Designing a nanobody against an MGMT family protein

The target, an MGMT family protein or one domain of it: MESHCDDFYERVYILVRQIPRGKVTTYGHIARALGLRSGARLVGWALNAARYRPDIPCHRVVNRRGELSGKMHFATPTLMRELLESEGVRVENDRVDLRRYLWIPPTL

The starting nanobody: ELQLVESGGGLVQAGGSLTVSCAASGFTDGIIFMGWSRQAPGKERELVAMIQRDGKTEYADTVEGRFTISRDNAKNTLYLQMNSLKPEDTAMYYCVALVAIDEGGRERFLLYWGQGTQVTVSG

The two are predicted to dock like this:
Amino acid sequence: MESHCDDFYERVYILVRQIPRGKVTTYGHIARALGLRSGARLVGWALNAARYRPDIPCHRVVNRRGELSGKMHFATPTLMRELLESEGVRVENDRVDLRRYLWIPPTL
Amino acid sequence: ELQLVESGGGLVQAGGSLTVSCAASGFTDGIIFMGWSRQAPGKERELVAMIQRDGKTEYADTVEGRFTISRDNAKNTLYLQMNSLKPEDTAMYYCVALVAIDEGGRERFLLYWGQGTQVTVSG
């Protein structure tokens, strides 16, 4: 066995699809669930690539402070907040309260 | 098929320095970034440094200010210069690469890593 590989983006998408409506998770929690601590930036890249995948609820992924850091990748600057609010998630100043809304993905 | 071969690991005293290298061969055209991850026994893998195609770098908080990633594009070789080494830096160090490939009209993003090179920091 020379080198190893896996389909990292699809593994991210599998976890993101599992985030329940009305909950959020963070880039860091997804990265850790995939066994790659400090890989939050890679998760962000995978979600940016998912802009063509309407089945991937990218709006449910926020940064470690609960901020909607990915909002500028949506069709309008407010769409990410609107999607979260439509699911019952309270958003204040582009931030969600992780004590209330955080969902931690299972390890794959 | 991309191949990544690490080298340069070894035993070093705390406070010392070491450079590890990664030779990339095969399908290198699709590489989006390269980087270094590490894993100590009983611990999770940690992505400690990465460098994008355009040269932008990023470091984990645990190594920032002590480690420097660089790439020689002419030789397809990635380096990690590690300074001020601590016993907690002891780990197997893996070269990693994220590669975009097109399979039958579907773009896939594969994360490759090699067999690793052991870095042991004593004292």

The site includes a target strand from His4 to Asp7, nonpolar side chains at Phe8, Tyr9, Leu36, Leu42 and Trp45, and the basic Arg32, Arg37 and Arg41. The binder meets it with its framework and its three loops, CDR1, CDR2 and CDR3. Numbering is sequential along each chain, not by an antibody scheme. All structures and effects on binding here are computational predictions, not measurements.

Trial 1. Problem: Is the Gln52→Glu, Thr57→Lys variant predicted to bind worse than the starting nanobody? Solution: No, they are comparable. In CDR2, Glu52 keeps the contact with target Trp45 and adds a salt bridge to target Arg41. Binder Lys56 now also sits near that arginine, and repulsion may offset the gain. Position 57 has no lasting contact before or after.

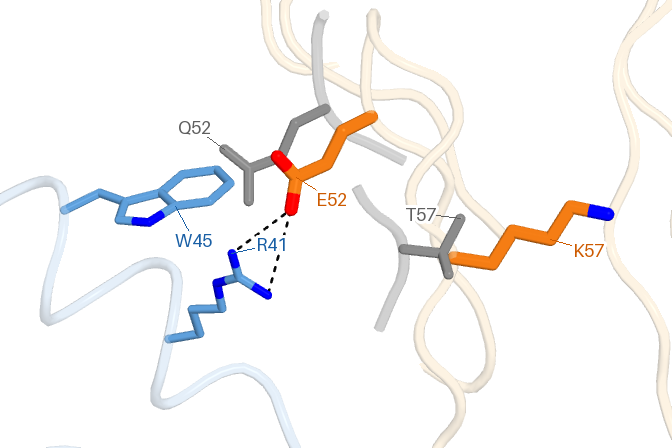
Gln52→Glu and Thr57→Lys with target Arg41 and Trp45, showing old side chains in gray, new ones in orange and target residues in blue. Throughout, dashed lines are the polar contacts of just the one model drawn; the text goes by what most predictions agree on, which may be fewer bonds.

Trial 2. Problem: Would Gln52→Glu with Glu58→Asp make a stronger or a weaker candidate? Solution: Neither; predicted binding seems equivalent. Glu52 again pairs with target Arg41. The shorter Asp58, also in CDR2, keeps its salt bridge to that arginine but stops resting against it. A second acid appears to add little.

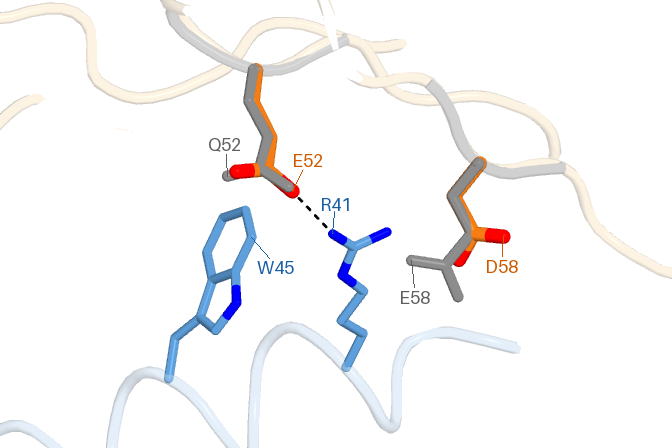
Gln52→Glu and Glu58→Asp with target Arg41 and Trp45.

Trial 3. Problem: How do Leu110→Arg and Leu111→Tyr affect the binder? Solution: It probably underperforms the working design by far. In CDR3, Leu110 lies against target Asp7, and Leu111 against target Phe8 and Leu42. The variant cannot be placed reliably, so crowding by the larger tyrosine is only a possible explanation.

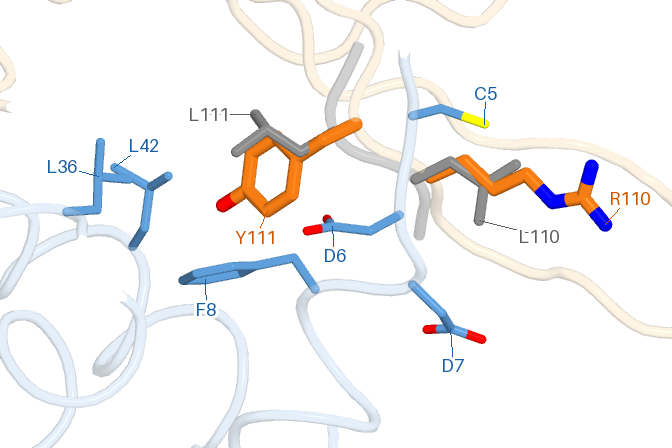
Leu110→Arg and Leu111→Tyr, overlaid on the earlier pose, with target Asp7, Phe8 and Leu42.

Trial 4. Problem: Would you expect Gln52→Glu and Phe109→Tyr to loosen the binder's hold? Solution: No, the predicted hold is about the same. In CDR3, Tyr109 preserves both the backbone hydrogen bond to target Phe8 and the packing against target Tyr9, so the added hydroxyl seems tolerated. Glu52 behaves as in trial 1. The starting nanobody remains the working design.

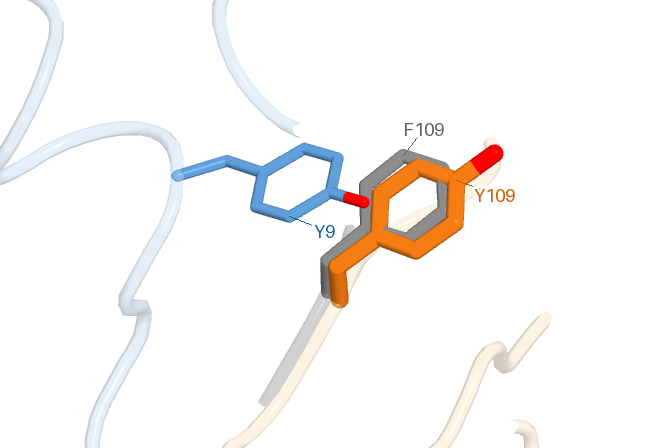
Phe109→Tyr with target Tyr9.

Trial 5. Problem: Is the Glu58→Asp, Phe109→His variant worse at binding than the working design? Solution: No, it is predicted to be better, and both changes carry forward. Asp58 retains the packing and salt bridge with target Arg41, while the smaller, more polar ring of His109 still meets target Tyr9. The contacts are unchanged and do not explain the gain, and neither change is tested alone.

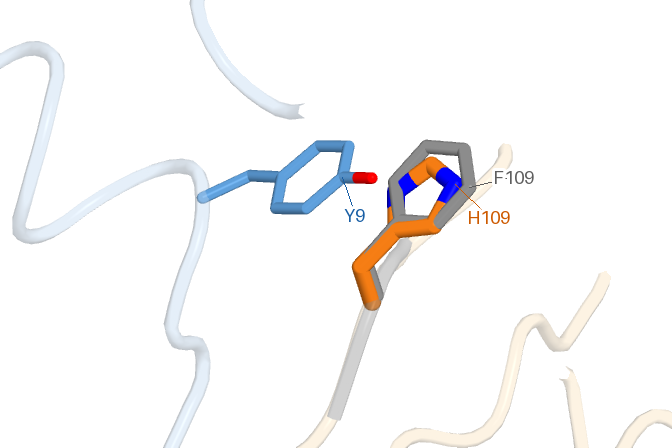
Phe109→His with target Tyr9.

Trial 6. Problem: Would Met50→Val with Tyr112→Glu make a stronger or a weaker candidate? Solution: Weaker, the prediction suggests. Met50 in CDR2 reaches target Arg41, Leu42 and Trp45, and Tyr112 in CDR3 covers target Cys5. Neither replacement keeps a stable contact, perhaps because valine is too short and glutamate too polar. Losses elsewhere include binder Leu4's hydrogen bond to target Ser3 and binder Arg108's salt bridge to target Asp7.

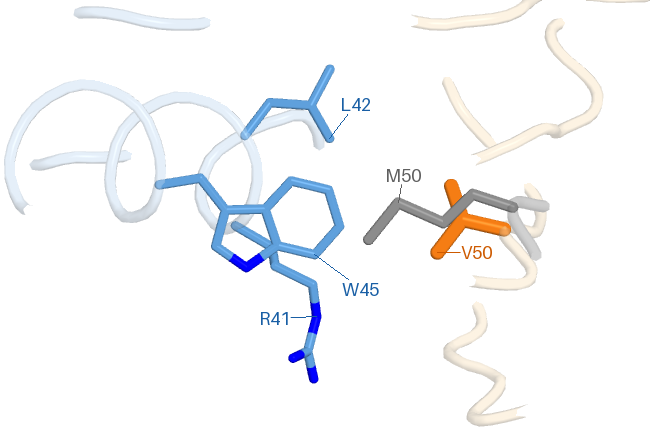
Met50→Val with target Arg41, Leu42 and Trp45.

Trial 7. Problem: How does the binder fare with Leu98→Thr and His109→Asn? Solution: It probably falls far below the working design. Leu98 in CDR3 spans target Tyr9 and Trp45, whereas the smaller threonine reaches only the tyrosine. Asn109 still touches target Tyr9 but loses the backbone hydrogen bond to target Phe8. A new salt bridge from binder Glu46 to target Arg37 apparently cannot compensate.

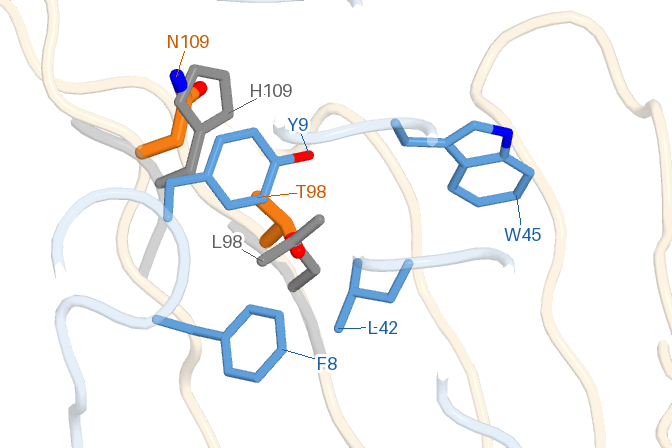
Leu98→Thr and His109→Asn with target Phe8, Tyr9, Leu42 and Trp45.

Trial 8. Problem: Would you expect Met50→Asp and Leu111→Asn to loosen the hold? Solution: Yes, the modelled hold loosens. Asp50 trades methionine's broad packing for a salt bridge to target Arg41. Asn111 keeps the backbone hydrogen bond to target Asp6 but no longer touches target Phe8. Polar groups seem poor substitutes for this nonpolar packing.

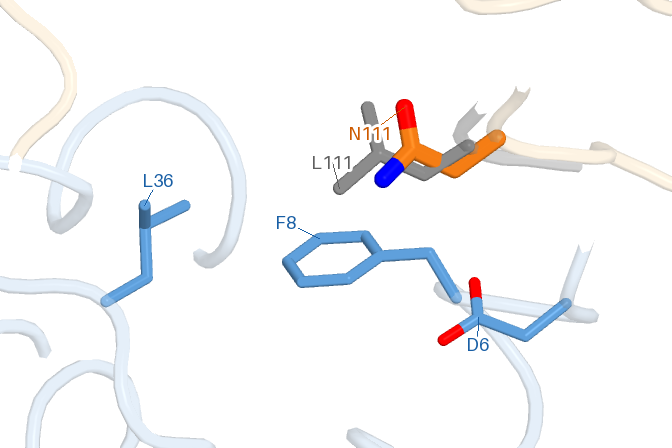
Leu111→Asn with target Asp6, Phe8 and Leu36.

Trial 9. Problem: Is the Phe33→Val, Asp102→Ile variant worse at binding than the working design? Solution: No, it is computed to be better, and both changes are kept. In CDR1, Val33 stays against target Trp45 but gives up target Leu42. Position 102 in CDR3 has no settled target contact in either form. Binder Trp113 shifts its packing from target Asp6 to Leu36, a nonpolar partner that may suit it better, though neither change can be credited alone.

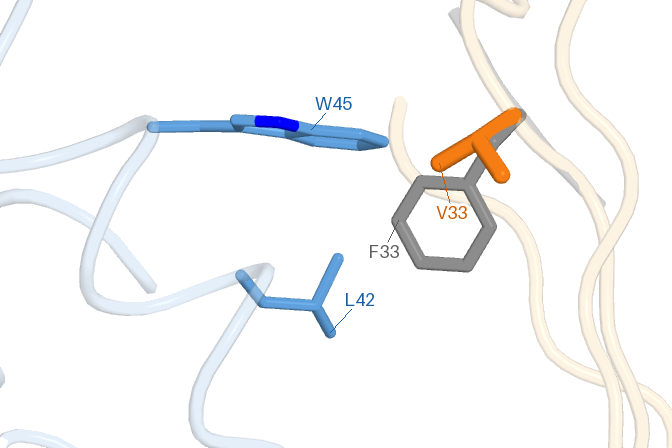
Phe33→Val with target Leu42 and Trp45.

Trial 10. Problem: Would Leu98→Arg with Tyr112→Phe make a stronger or a weaker candidate? Solution: Much weaker, by prediction. Arginine brings a charge where leucine meets target Tyr9 and Trp45, and phenylalanine removes the hydroxyl from the ring beside target Cys5. Burying that charge may be costly, but no dependable arrangement emerges to check this.

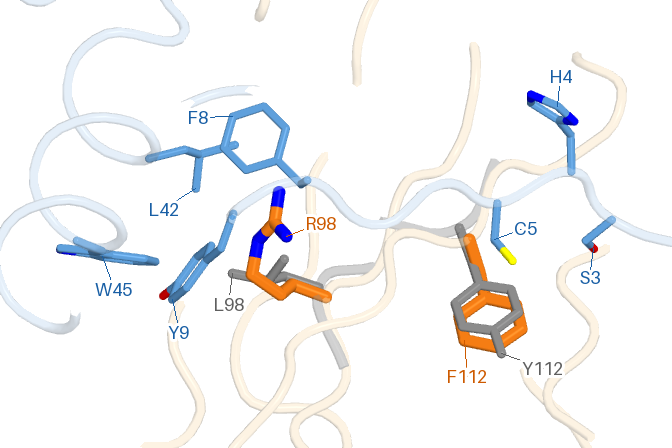
Leu98→Arg and Tyr112→Phe, overlaid on the earlier pose, with target Cys5, Tyr9 and Trp45.

Trial 11. Problem: What do Met50→Gly and Leu110→Lys do to the binder? Solution: It probably underperforms the working design by a wide margin. Glycine removes the side chain lying against target Arg41. Lysine might seem a natural partner for target Asp7, which Leu110 touches, but the modelled complex is too uncertain to show any pairing.

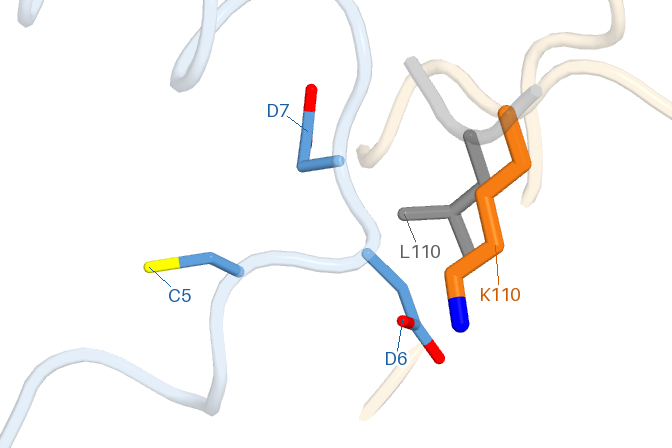
Leu110→Lys with target Cys5, Asp6 and Asp7.

Trial 12. Problem: Would you expect Leu98→Ile and Tyr112→Phe to loosen the hold? Solution: Yes, the predicted hold loosens greatly. Ile98 touches target Leu42 instead of Tyr9 and Trp45, and Phe112 touches target His4 instead of Cys5. The binder's framework also loses hydrogen bonds to target Ser3 and Gly35 and a salt bridge to target Arg32. Even conservative changes seem able to alter how the binder sits.

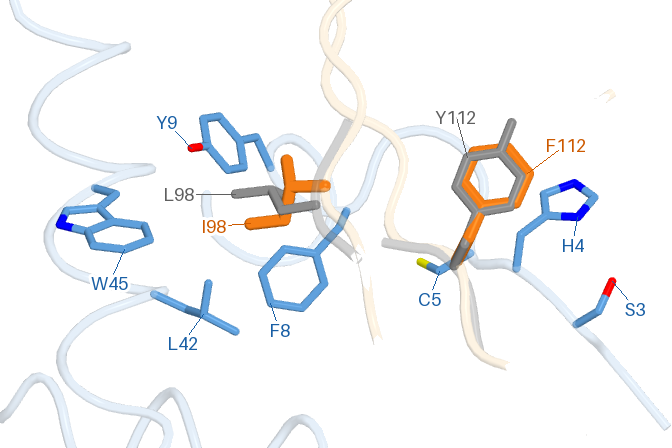
Leu98→Ile and Tyr112→Phe with target His4, Cys5, Tyr9, Leu42 and Trp45.

Trial 13. Problem: Is the Asp58→Trp, Leu111→Val variant worse at binding than the working design? Solution: Yes, it is predicted to be far worse. Tryptophan cannot replace the salt bridge to target Arg41, and valine may be too short to reach target Phe8. Both reasons are inferred from the old contacts, since the variant's position is unresolved.

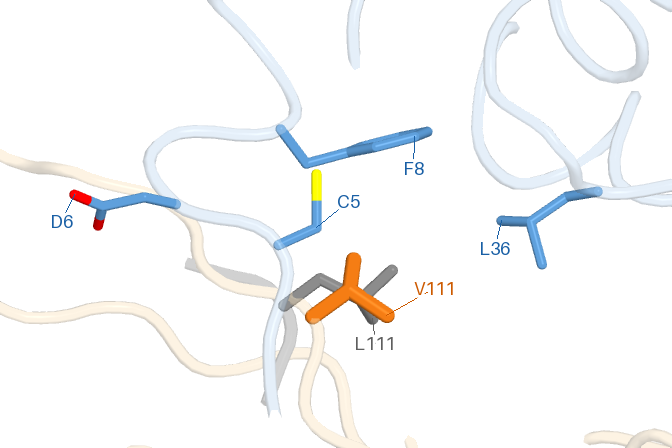
Leu111→Val with target Cys5, Asp6, Phe8 and Leu36.

Trial 14. Problem: Would Met50→Trp with Tyr112→Ile make a stronger or a weaker candidate? Solution: Weaker, it seems from the model. Trp50 still rests against target Arg41, but Ile112 loses target Cys5. Binder Leu98 parts from target Trp45, and binder Leu4 loses its hydrogen bond to target Ser3. That bond also disappears in trials 6 and 12, suggesting that Tyr112 helps seat this edge.

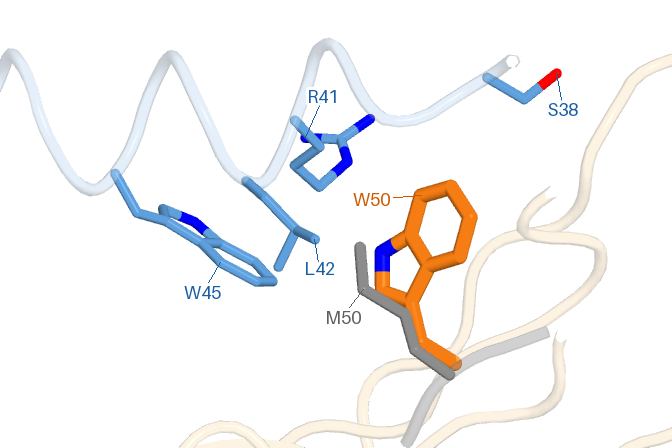
Met50→Trp with target Ser38, Arg41, Leu42 and Trp45.

Trial 15. Problem: How do Leu98→Glu and His109→Lys affect the binder? Solution: It probably trails the working design badly. Both original side chains lie against target Tyr9, and Leu98 also meets target Trp45. Charged replacements plausibly suit this aromatic patch poorly, although there is no trustworthy model of their contacts.

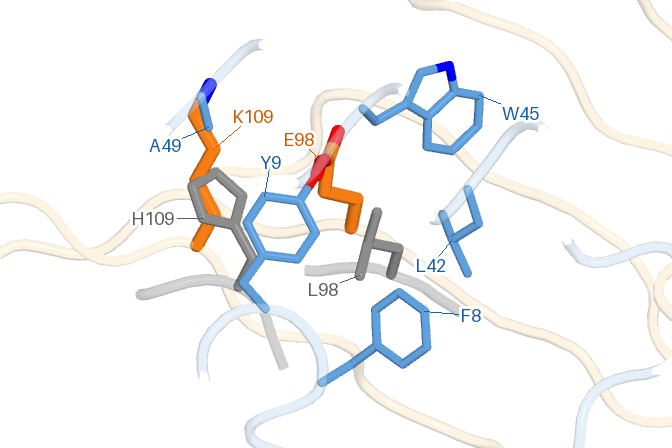
Leu98→Glu and His109→Lys with target Phe8, Tyr9 and Trp45.

Trial 16. Problem: Would you expect Gln52→Tyr and His109→Tyr to loosen the hold? Solution: Yes, the computed hold loosens sharply. Tyr52 keeps target Trp45 and adds packing and a hydrogen bond with target Arg41, which binder Lys56 no longer approaches. Tyr109 preserves the contacts with target Phe8 and Tyr9. These contacts look favorable and leave the drop unexplained.

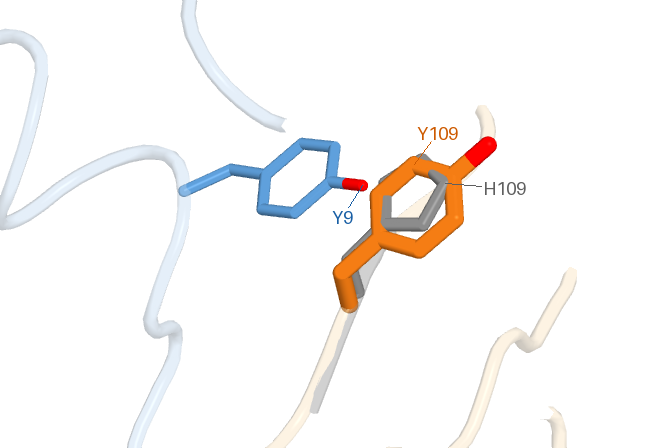
His109→Tyr with target Tyr9.

The best design overall comes from trial 9 and carries Phe33→Val, Glu58→Asp, Asp102→Ile and Phe109→His. It is predicted to be far better than the start, with moderate confidence in its modelled interface.

Its sequence: ELQLVESGGGLVQAGGSLTVSCAASGFTDGIIVMGWSRQAPGKERELVAMIQRDGKTDYADTVEGRFTISRDNAKNTLYLQMNSLKPEDTAMYYCVALVAIIEGGRERHLLYWGQGTQVTVSG

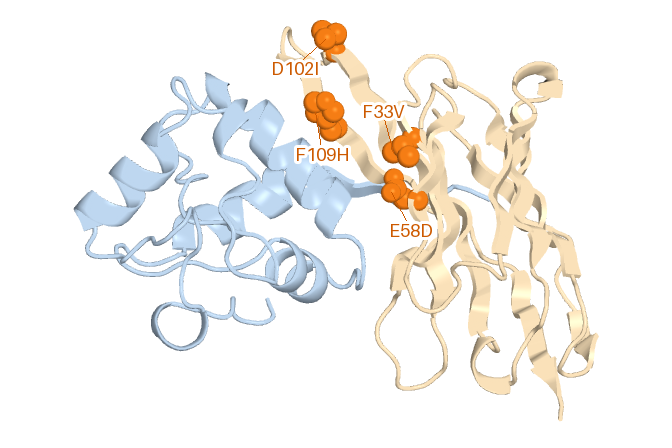
The final complex, with the target pale blue, the binder pale orange and side chains that differ from the start as orange spheres.

What does this target want from a binder? The predictions favor backbone pairing, with binder His109, Leu111 and Trp113 bonded to target Phe8, Asp6 and His4, and binder Arg45 and Leu47 bonded to target Arg37. Acids at binder positions 44, 46 and 58 complement the target's arginines.

For packing, they favor binder Leu98 across target Tyr9 and Trp45, a flexible Met50 against target Arg41, and binder Leu110, Leu111 and Tyr112 along the target's Cys5 to Phe8 stretch. A ring at binder position 109 suits target Tyr9, and a small nonpolar residue at 33 suffices beside target Trp45.

They disfavor charged or reshaped side chains at binder positions 50, 98, 111 and 112, positive charge at 110, and possibly bulky rings at 52 and 58. Because every trial pairs two changes, these preferences remain inferences, but preserving close packing appears more useful than adding salt bridges.